The starting design is a 117-residue nanobody, modelled against a prohead serine protease domain-containing protein from Eubacteriales.

Target sequence: MKAEIRADGLHIVGYVNVPGRESRPVITPRGKVIEVIEQRAFQRAIGKVDNIDLKVDHERKIASTKEGSLKVYEDEVGLRAEAAILDEEVIQGAKEGKLKGWSFNMMKVVDEIEERTGKLPLRRVKDFVMTEITLALRKMPVYSSTSIELRAEEEEEVEIRTSECDTAVIDLTEAKKDTINYSECENRILQLKER

Starting nanobody: QVQLQESGGGLVQAGGSLRLSCKASGIIFSLYDMTWYRQAPGKERELVALIAYTDLKNTVDSVKGRFTISRDNVQNTVYLEMNNLKPEDTAVYYCNARKSGEPEEYWGQGTQVTVSS

A model of the two together, with the target as the first chain:
């Protein structure tokens, strides 16, 4: 994840998830499984809805695709997000190194289960509805960098997938061309004048 | 020499619409992030909307759903489409240009928007 802090906001770019790879063990409505999200499943999910929200900590909306402040697409690597963010708490959290990763939701999941001798079943996720992605600002779910949380708040089960990522923070508000670094000498002179 | 020239301000009744334009010269416009600010009498200048050189855009909550920012890189112009205007939108509106990754910024002279009740 790359986060660029500017005077007019925060610009963030990163991969939310990488399909086609086996997860760690996860708990799903299908039981405990190894999960693989099918290539292009994200691309299909994006095309099914007219809006995807970007939230912080699954609570506060800070950007969306319909408003043009969020761009979400699947490329050859995975699910990529780009956002222009004006939320002051998120900007301050980025300055403090608190951006820990991403999550996304899945609803109405279409899957296939493959039973495997001596291993957890393999769940292939083929299609789903995705309505939000989230920046994790304070903490990640307990299970792991790929933890899953089930929600039954909205008539159907919601599966949440979370991943930790490294964040490169570039703060352009601190770059000044007219600043000369003579602080040691200047501080001594100021201290002598004051005392 | 960099120049930003705003136009399209004026007097409008509440509920009305205006379209502000800001034409830039003396820069490679497609490399610049463009921002609209406003300043009401007795208040500090505040950010209204931004559009990055990548066309990602955002607006502040007080104008969300009413104002839309856009850009035309052929005409070197950024626009602010203001709908359902309210008296509290009365201000001088300023165009700002900043090249991505650089601290230097340029300002226009401003255009007055007055919304009567």
């Amino acid at each position: 994840m790359k986060a660029e802090i500017r005077a007019d906001g925060l610009h963030i770019v990163g991969y939310v998830n990488v399909p086609g790879r086996e997860s760690r063990p996860v708990i799903t409505p299908r039981g405990k499984v190894i999960e693989v999200i099918e290539q292009r499943a994200f691309q299909r999910a994006i095309g099914k809805v007219d809006n995807i929200d970007l939230k912080v900590d699954h609570e506060r909306k800070i950007a969306s695709t319909k408003e043009g402040s969020l761009k979400v697409y699947e490329d050859e690597v995975g699910l990529r997000a780009e956002a222009a963010i004006l939320d002051e708490e998120v900007i301050q959290g980025a300055k403090e190194g608190k951006l820990k990763g991403w999550s996304f939701n899945m609803m109405k999941v279409v899957d296939e289960i493959e039973e495997r001798t001596g291993k957890l079943p393999l769940r292939r996720v083929k299609d789903f509805v995705m309505t939000e992605i989230t920046l994790a600002l304070r903490k990640m779910p307990v299970y792991s960098s790929t933890s899953i949380e089930l929600r039954a708040e909205e008539e159907e089960e919601v599966e949440i997938r979370t991943s930790e990522c490294d964040t490169a923070v570039i703060d352009l508000t601190e770059a000044k061309k007219d600043t000369i670094n003579y602080s040691e000498c200047e501080n001594r002179i100021l201290q002598l004048k004051e005392r | 020499q960099v120049q930003l020239q705003e136009s399209g301000g004026g007097l409008v009744q509440a509920g009305g619409s205006l379209r502000l334009s800001c034409k830039a010269s003396g820069i490679i416009f497609s490399l610049y992030d463009m921002t609209w600010y406003r300043q009401a009498p007795g208040k500090e200048r505040e950010l209204v909307a931004l559009i990055a050189y990548t066309d990602l855009k955002n607006t502040v909550d007080s104008v969300k759903g009413r104002f839309t920012i856009s850009r035309d890189n052929v005409q070197n112009t950024v626009y602010l489409e203001m709908n359902n205007l309210k008296p509290e939108d009365t201000a001088v509106y300023y165009c700002n240009a900043r090249k991505s990754g650089e601290p230097e910024e340029y300002w226009g002279q401003g255009t007055q928007v007055t919304v009567s009740s």

Numbering runs sequentially along each chain and follows no antibody scheme. All structures and outcomes are computed predictions rather than measurements.

The binder's CDR2 lies against target strands and their adjoining loops. L56 rests on target S69, L70, E82 and A83, while K57 pairs its backbone with target G68 and S69. N58 hydrogen-bonds to the backbone of target A84 and lies against S69 and L86. Binder L47 and L50 also meet target L86. Nearby, binder D33 and S100 engage target R6, and binder T35 hydrogen-bonds to target D8. Each round changes the template, the best design so far, and every changed residue belongs to the binder.

Round 1, N58→E, sends predicted binding sharply downward. The variant has no reliable pose. Glutamate is longer, charged and unable to donate a side-chain hydrogen bond, so it probably cannot replace asparagine against the backbone of target A84.

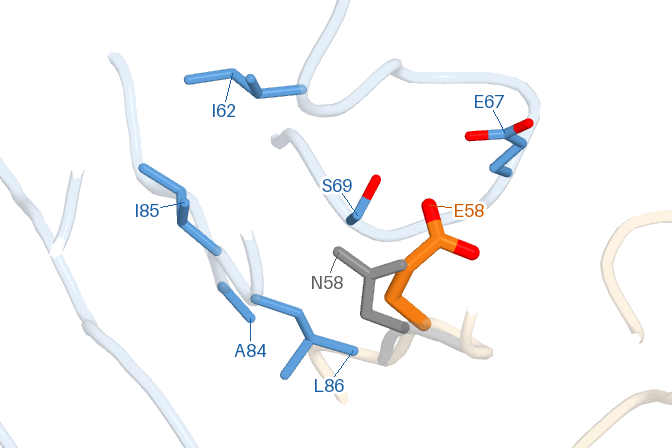
N58→E near target S69, A84 and L86, with the old side chain gray, the new one orange and target residues blue. Dashes in these pictures mark polar contacts in a single prediction; some don't hold up in repeat predictions, and the text doesn't count them.

In round 2, L56→S strongly disfavors predicted binding, and the binder cannot be placed with confidence. Leucine spans target S69, L70, E82 and A83. A small, polar serine presumably leaves that surface uncovered.

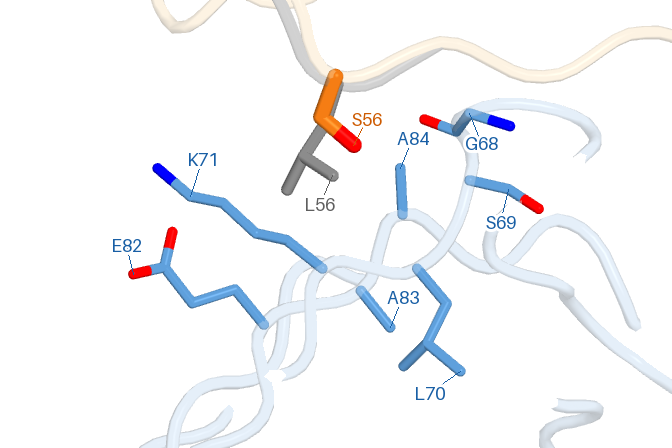
L56→S near target S69, L70, E82 and A83.

In round 3, T59→F leaves the binder on par with the template in predicted binding. Both side chains only graze target L86, so the ring apparently finds little to bury. Binder L50 gains contact with target D8, and T54 a backbone hydrogen bond to target K71, without evident benefit.

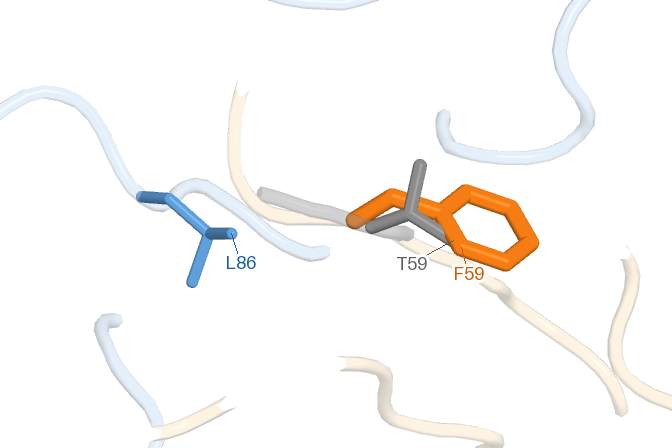
T59→F beside target L86.

If K57→R is made, as in round 4, the variant is expected to match the template. Backbone pairing with target G68 and S69 persists, as fits a contact that either long, basic residue can supply. The template keeps its lysine.

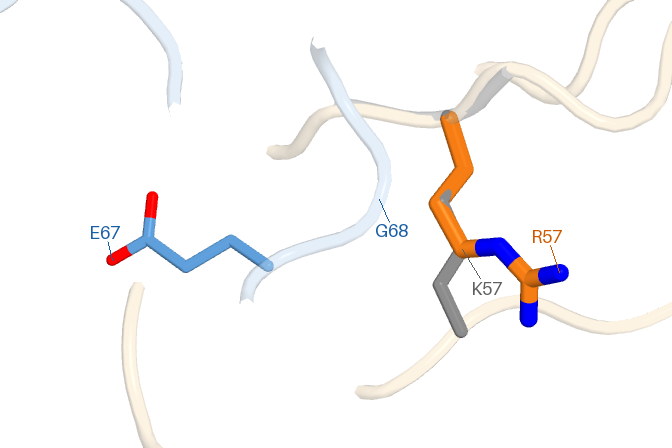
K57→R beside target E67 and G68.

With D55→Q + R98→W in round 5, the binder is predicted to bind less tightly. Position 55 still only brushes target G68. In CDR3, R98 scarcely reaches target A7 and D8, whereas tryptophan presses on R6, A7, L172 and K176, and the pose shifts. Its bulk may displace the binder, though the two changes are not separated.

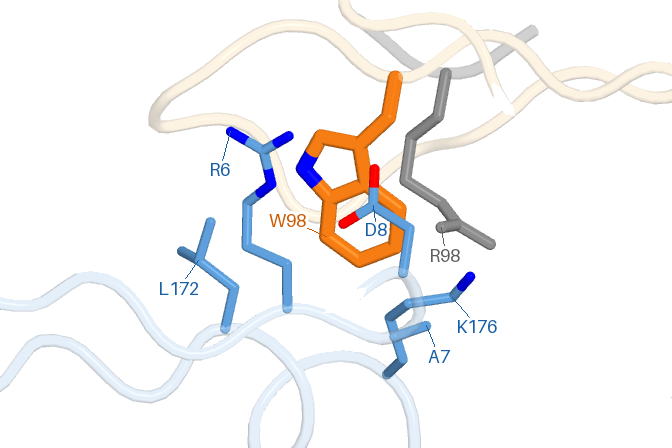
R98→W among target R6, A7, L172 and K176.

Round 6, N58→S + G101→A, brings a steep fall in predicted binding. No dependable pose emerges. Serine may be too short to bond to target A84 as asparagine does. G101 in CDR3 only skims target L172, but alanine could restrict the loop and share the blame.

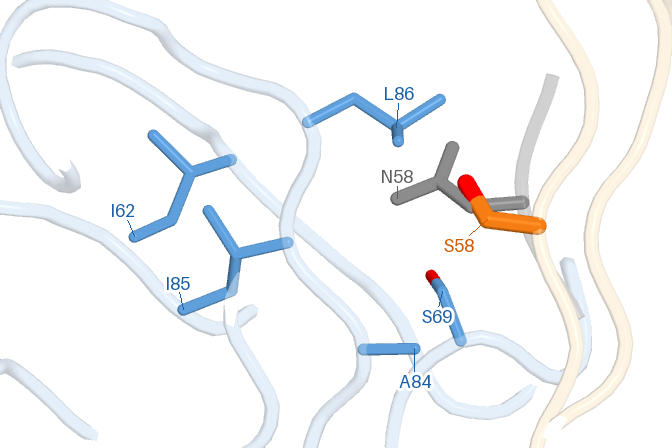
N58→S near target S69, A84 and L86.

In round 7, K57→P + P103→E disfavors predicted binding. Proline still touches target G68, but it has no backbone NH, and the pairing with G68 and S69 disappears. The binder shifts, and its L56 loses target S69 and L70. Glutamate at CDR3 position 103 gives up a faint contact with target A175. The broken pairing is a plausible cause, though it is not isolated.

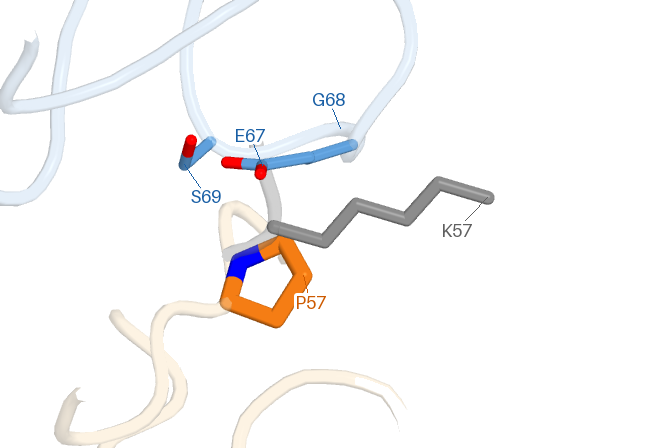
K57→P beside target G68 and S69.

In round 8, A52→F makes the binder superior to the template in predicted binding. Alanine in CDR2 hardly reaches target H11, while phenylalanine lies against R6, L10, H11 and A84. The ring probably fills vacant space over these strands, outweighing the hydrogen bond from binder T35 to target D8 that is lost as the pose adjusts. This variant becomes the template.

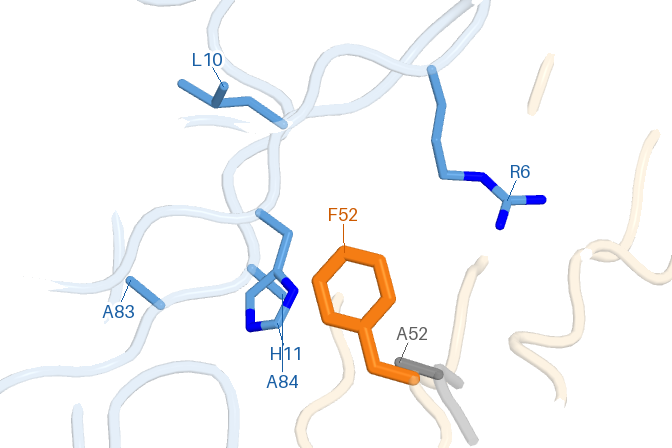
A52→F among target R6, L10, H11 and A84.

If L50→D + N58→G is made, as in round 9, the template is expected to remain the better binder by far. The variant finds no trustworthy pose. Aspartate puts a charge where leucine met the hydrophobic target L86, and glycine removes the amide that bonded to target A84. Either could be damaging.

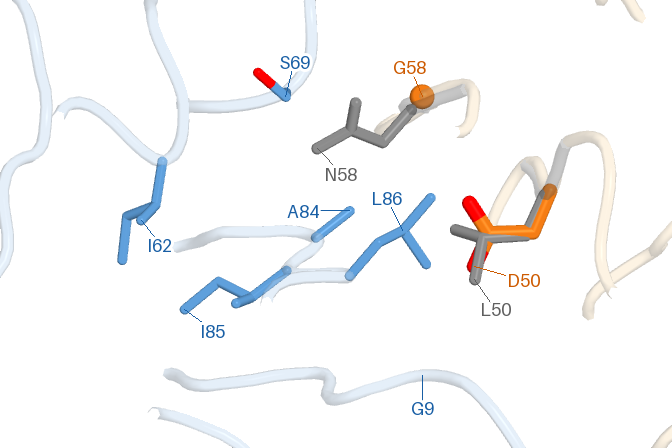
L50→D + N58→G near target S69, A84 and L86.

With K57→R + S100→Y in round 10, the binder is predicted to bind more tightly. Serine in CDR3 by now hydrogen-bonds to target E4; tyrosine keeps such a bond and also lays its ring on E4 and R6. Arginine retains the backbone pairing and adds contact with target G68. Since K57→R alone was neutral earlier, tyrosine is the likelier contributor, though it is not tested alone. Both changes enter the template.

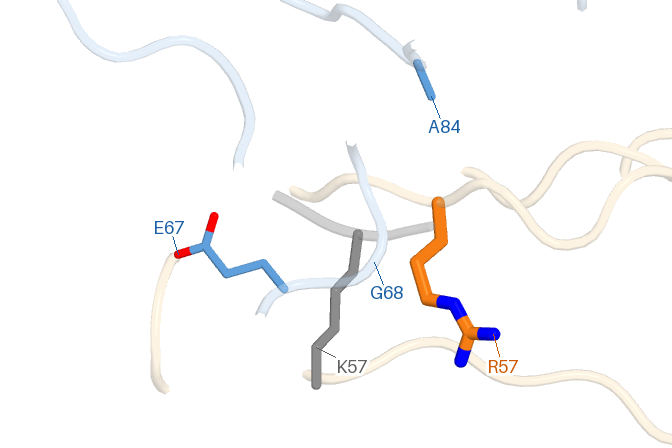
K57→R near target E67, G68 and A84.

Round 11, L50→M + N58→V, lowers predicted binding markedly. Methionine does not hold leucine's contact with target L86. Valine still meets target A84 and L86, but cannot form the template asparagine's hydrogen bonds to the backbone of I62 and A84. The pose moves, and binder L47 also leaves L86. Nonpolar contact alone seems insufficient at 58, although methionine may contribute to the loss.

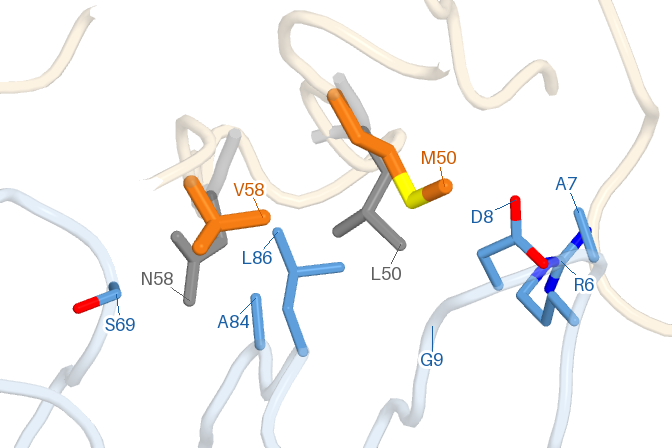
L50→M + N58→V near target S69, A84 and L86.

In round 12, D33→T has a neutral influence on predicted binding. This CDR1 position loses its salt bridge to target R6 and makes no stable contact. In the shifted pose, however, binder E105 pairs with R6 and binder T54 hydrogen-bonds to target H11, which may compensate. The template keeps its aspartate.

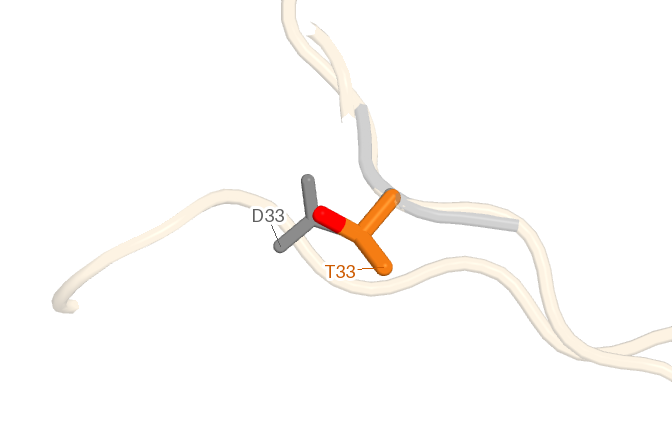
D33→T, with no target residue close enough to be drawn.

In round 13, R98→K gives predicted binding on par with the template. Lysine, like arginine, only grazes target A7 and T173, and it also brushes L172. The hydrogen bond from binder Y100 to target E4 disappears without apparent cost, suggesting that it is dispensable.

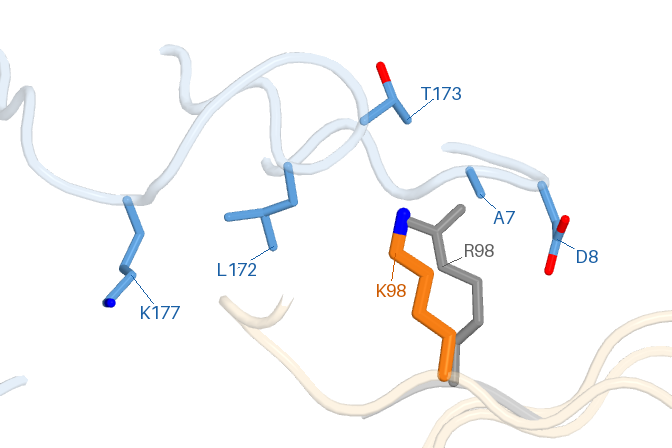
R98→K near target A7, L172 and T173.

If G101→M is made, as in round 14, the variant is expected to equal the template. A marginal contact with target K176 gives way to marginal ones with R6 and L172. Methionine apparently finds no pocket to occupy, and glycine stays.

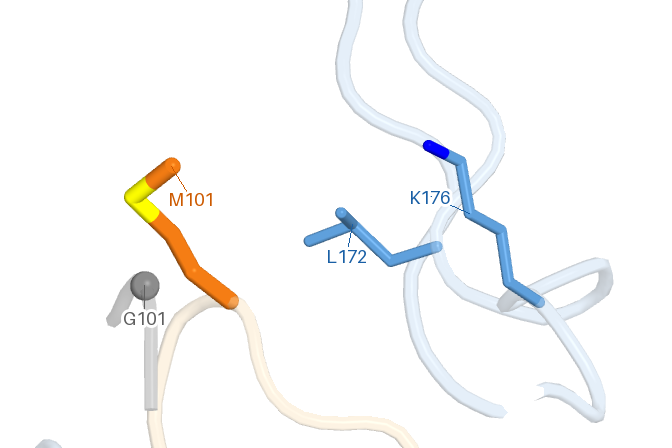
G101→M near target L172 and K176.

With Y53→E + D55→G in round 15, the binder is predicted to bind more tightly. Tyrosine in CDR2 rests on target R6, whereas glutamate forms a salt bridge with it, a natural match of charges. Glycine, like aspartate, hardly meets target G68, but may ease the turn of the loop. The credit cannot be divided, and both changes join the template.

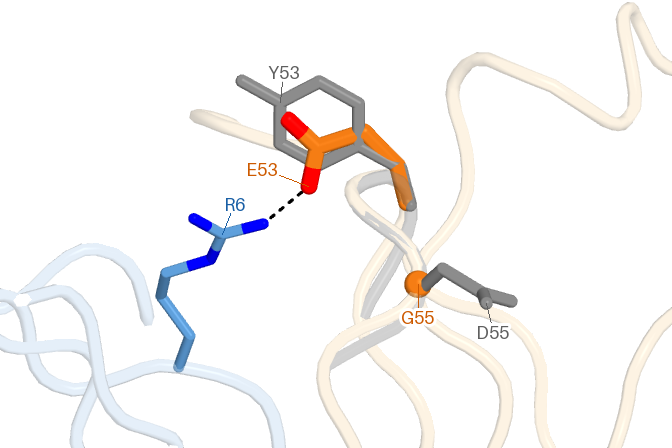
Y53→E + D55→G, with target R6.

Round 16, N58→W + P103→Y, takes predicted binding far downward. The pose becomes uncertain. Tryptophan is probably too large for asparagine's place between target I62, S69, A84 and L86. Replacing the proline that rests on target A175 may add to the damage.

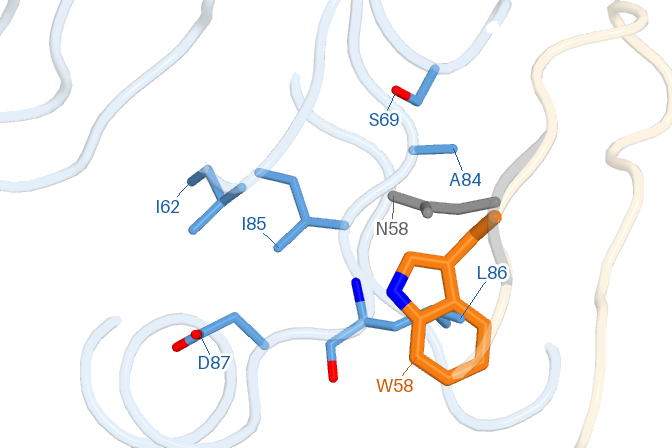
N58→W near target I62, S69, A84 and L86.

In round 17, F52→L + P103→E disfavors predicted binding. Leucine keeps target H11 and A84 but no longer reaches R6 or L10, while glutamate still touches target A175. The reduced coverage fits the earlier gain from phenylalanine. However, P103→E also appears in the weaker variant of round 7 and may carry its own cost.

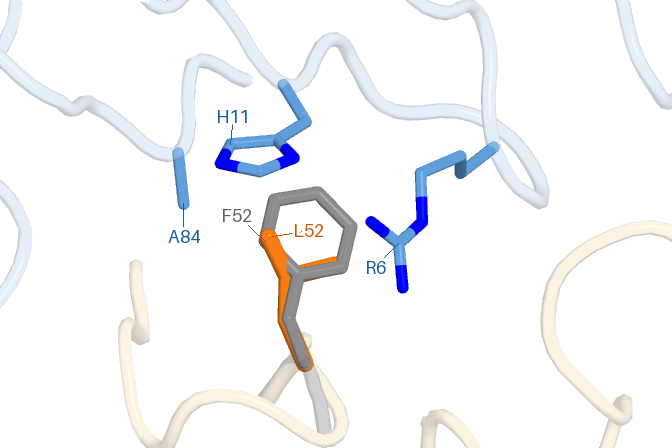
F52→L near target R6, H11 and A84.

In round 18, Y32→F + G55→S leaves the binder level with the template in predicted binding. Without its hydroxyl, CDR1 position 32 loses its hydrogen bond and steady contact with E186 on a target helix. Serine at 55 only skims target G68. New contacts from binder T35 and L50 to target D8 may offset the loss, and the template stands.

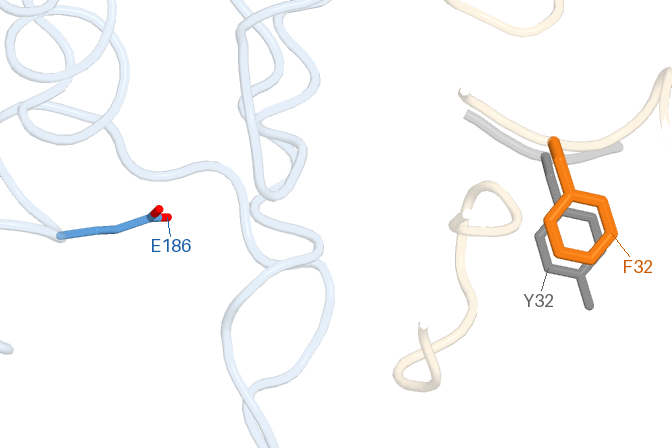
Y32→F beside target E186.

The best design is that of round 15, carrying A52→F + Y53→E + D55→G + K57→R + S100→Y. It is predicted to bind far better than the start, and its interface is modelled with confidence.

Final nanobody: QVQLQESGGGLVQAGGSLRLSCKASGIIFSLYDMTWYRQAPGKERELVALIFETGLRNTVDSVKGRFTISRDNVQNTVYLEMNNLKPEDTAVYYCNARKYGEPEEYWGQGTQVTVSS

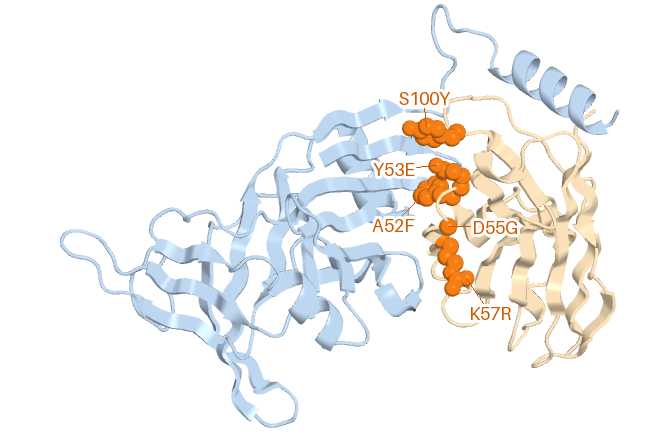
The final complex, with the target pale blue, the binder pale orange and side chains that differ from the start as orange spheres.

Against this target, the predictions favor an interface carried by the binder's CDR2. They call for an aromatic ring at 52 over target R6, L10, H11 and A84, leucine at 56 across S69, L70, E82 and A83, and a residue at 57 whose backbone can pair with G68 and S69. Asparagine at 58 bonds to the backbone of target I62 and A84, and every variant replacing it fares far worse, though only glutamate is tested alone. Leucine at 50 is best kept against target L86, on the evidence of paired changes.

Around target R6, the predictions favor glutamate at binder position 53 and tyrosine at 100, each gained alongside another change. The polar contacts of binder Y32 and D33 appear replaceable, and larger side chains at 59 or 101 bring no predicted gain. Serine at 56 is best avoided, as are, less certainly, proline at 57, tryptophan at 98 and glutamate at 103.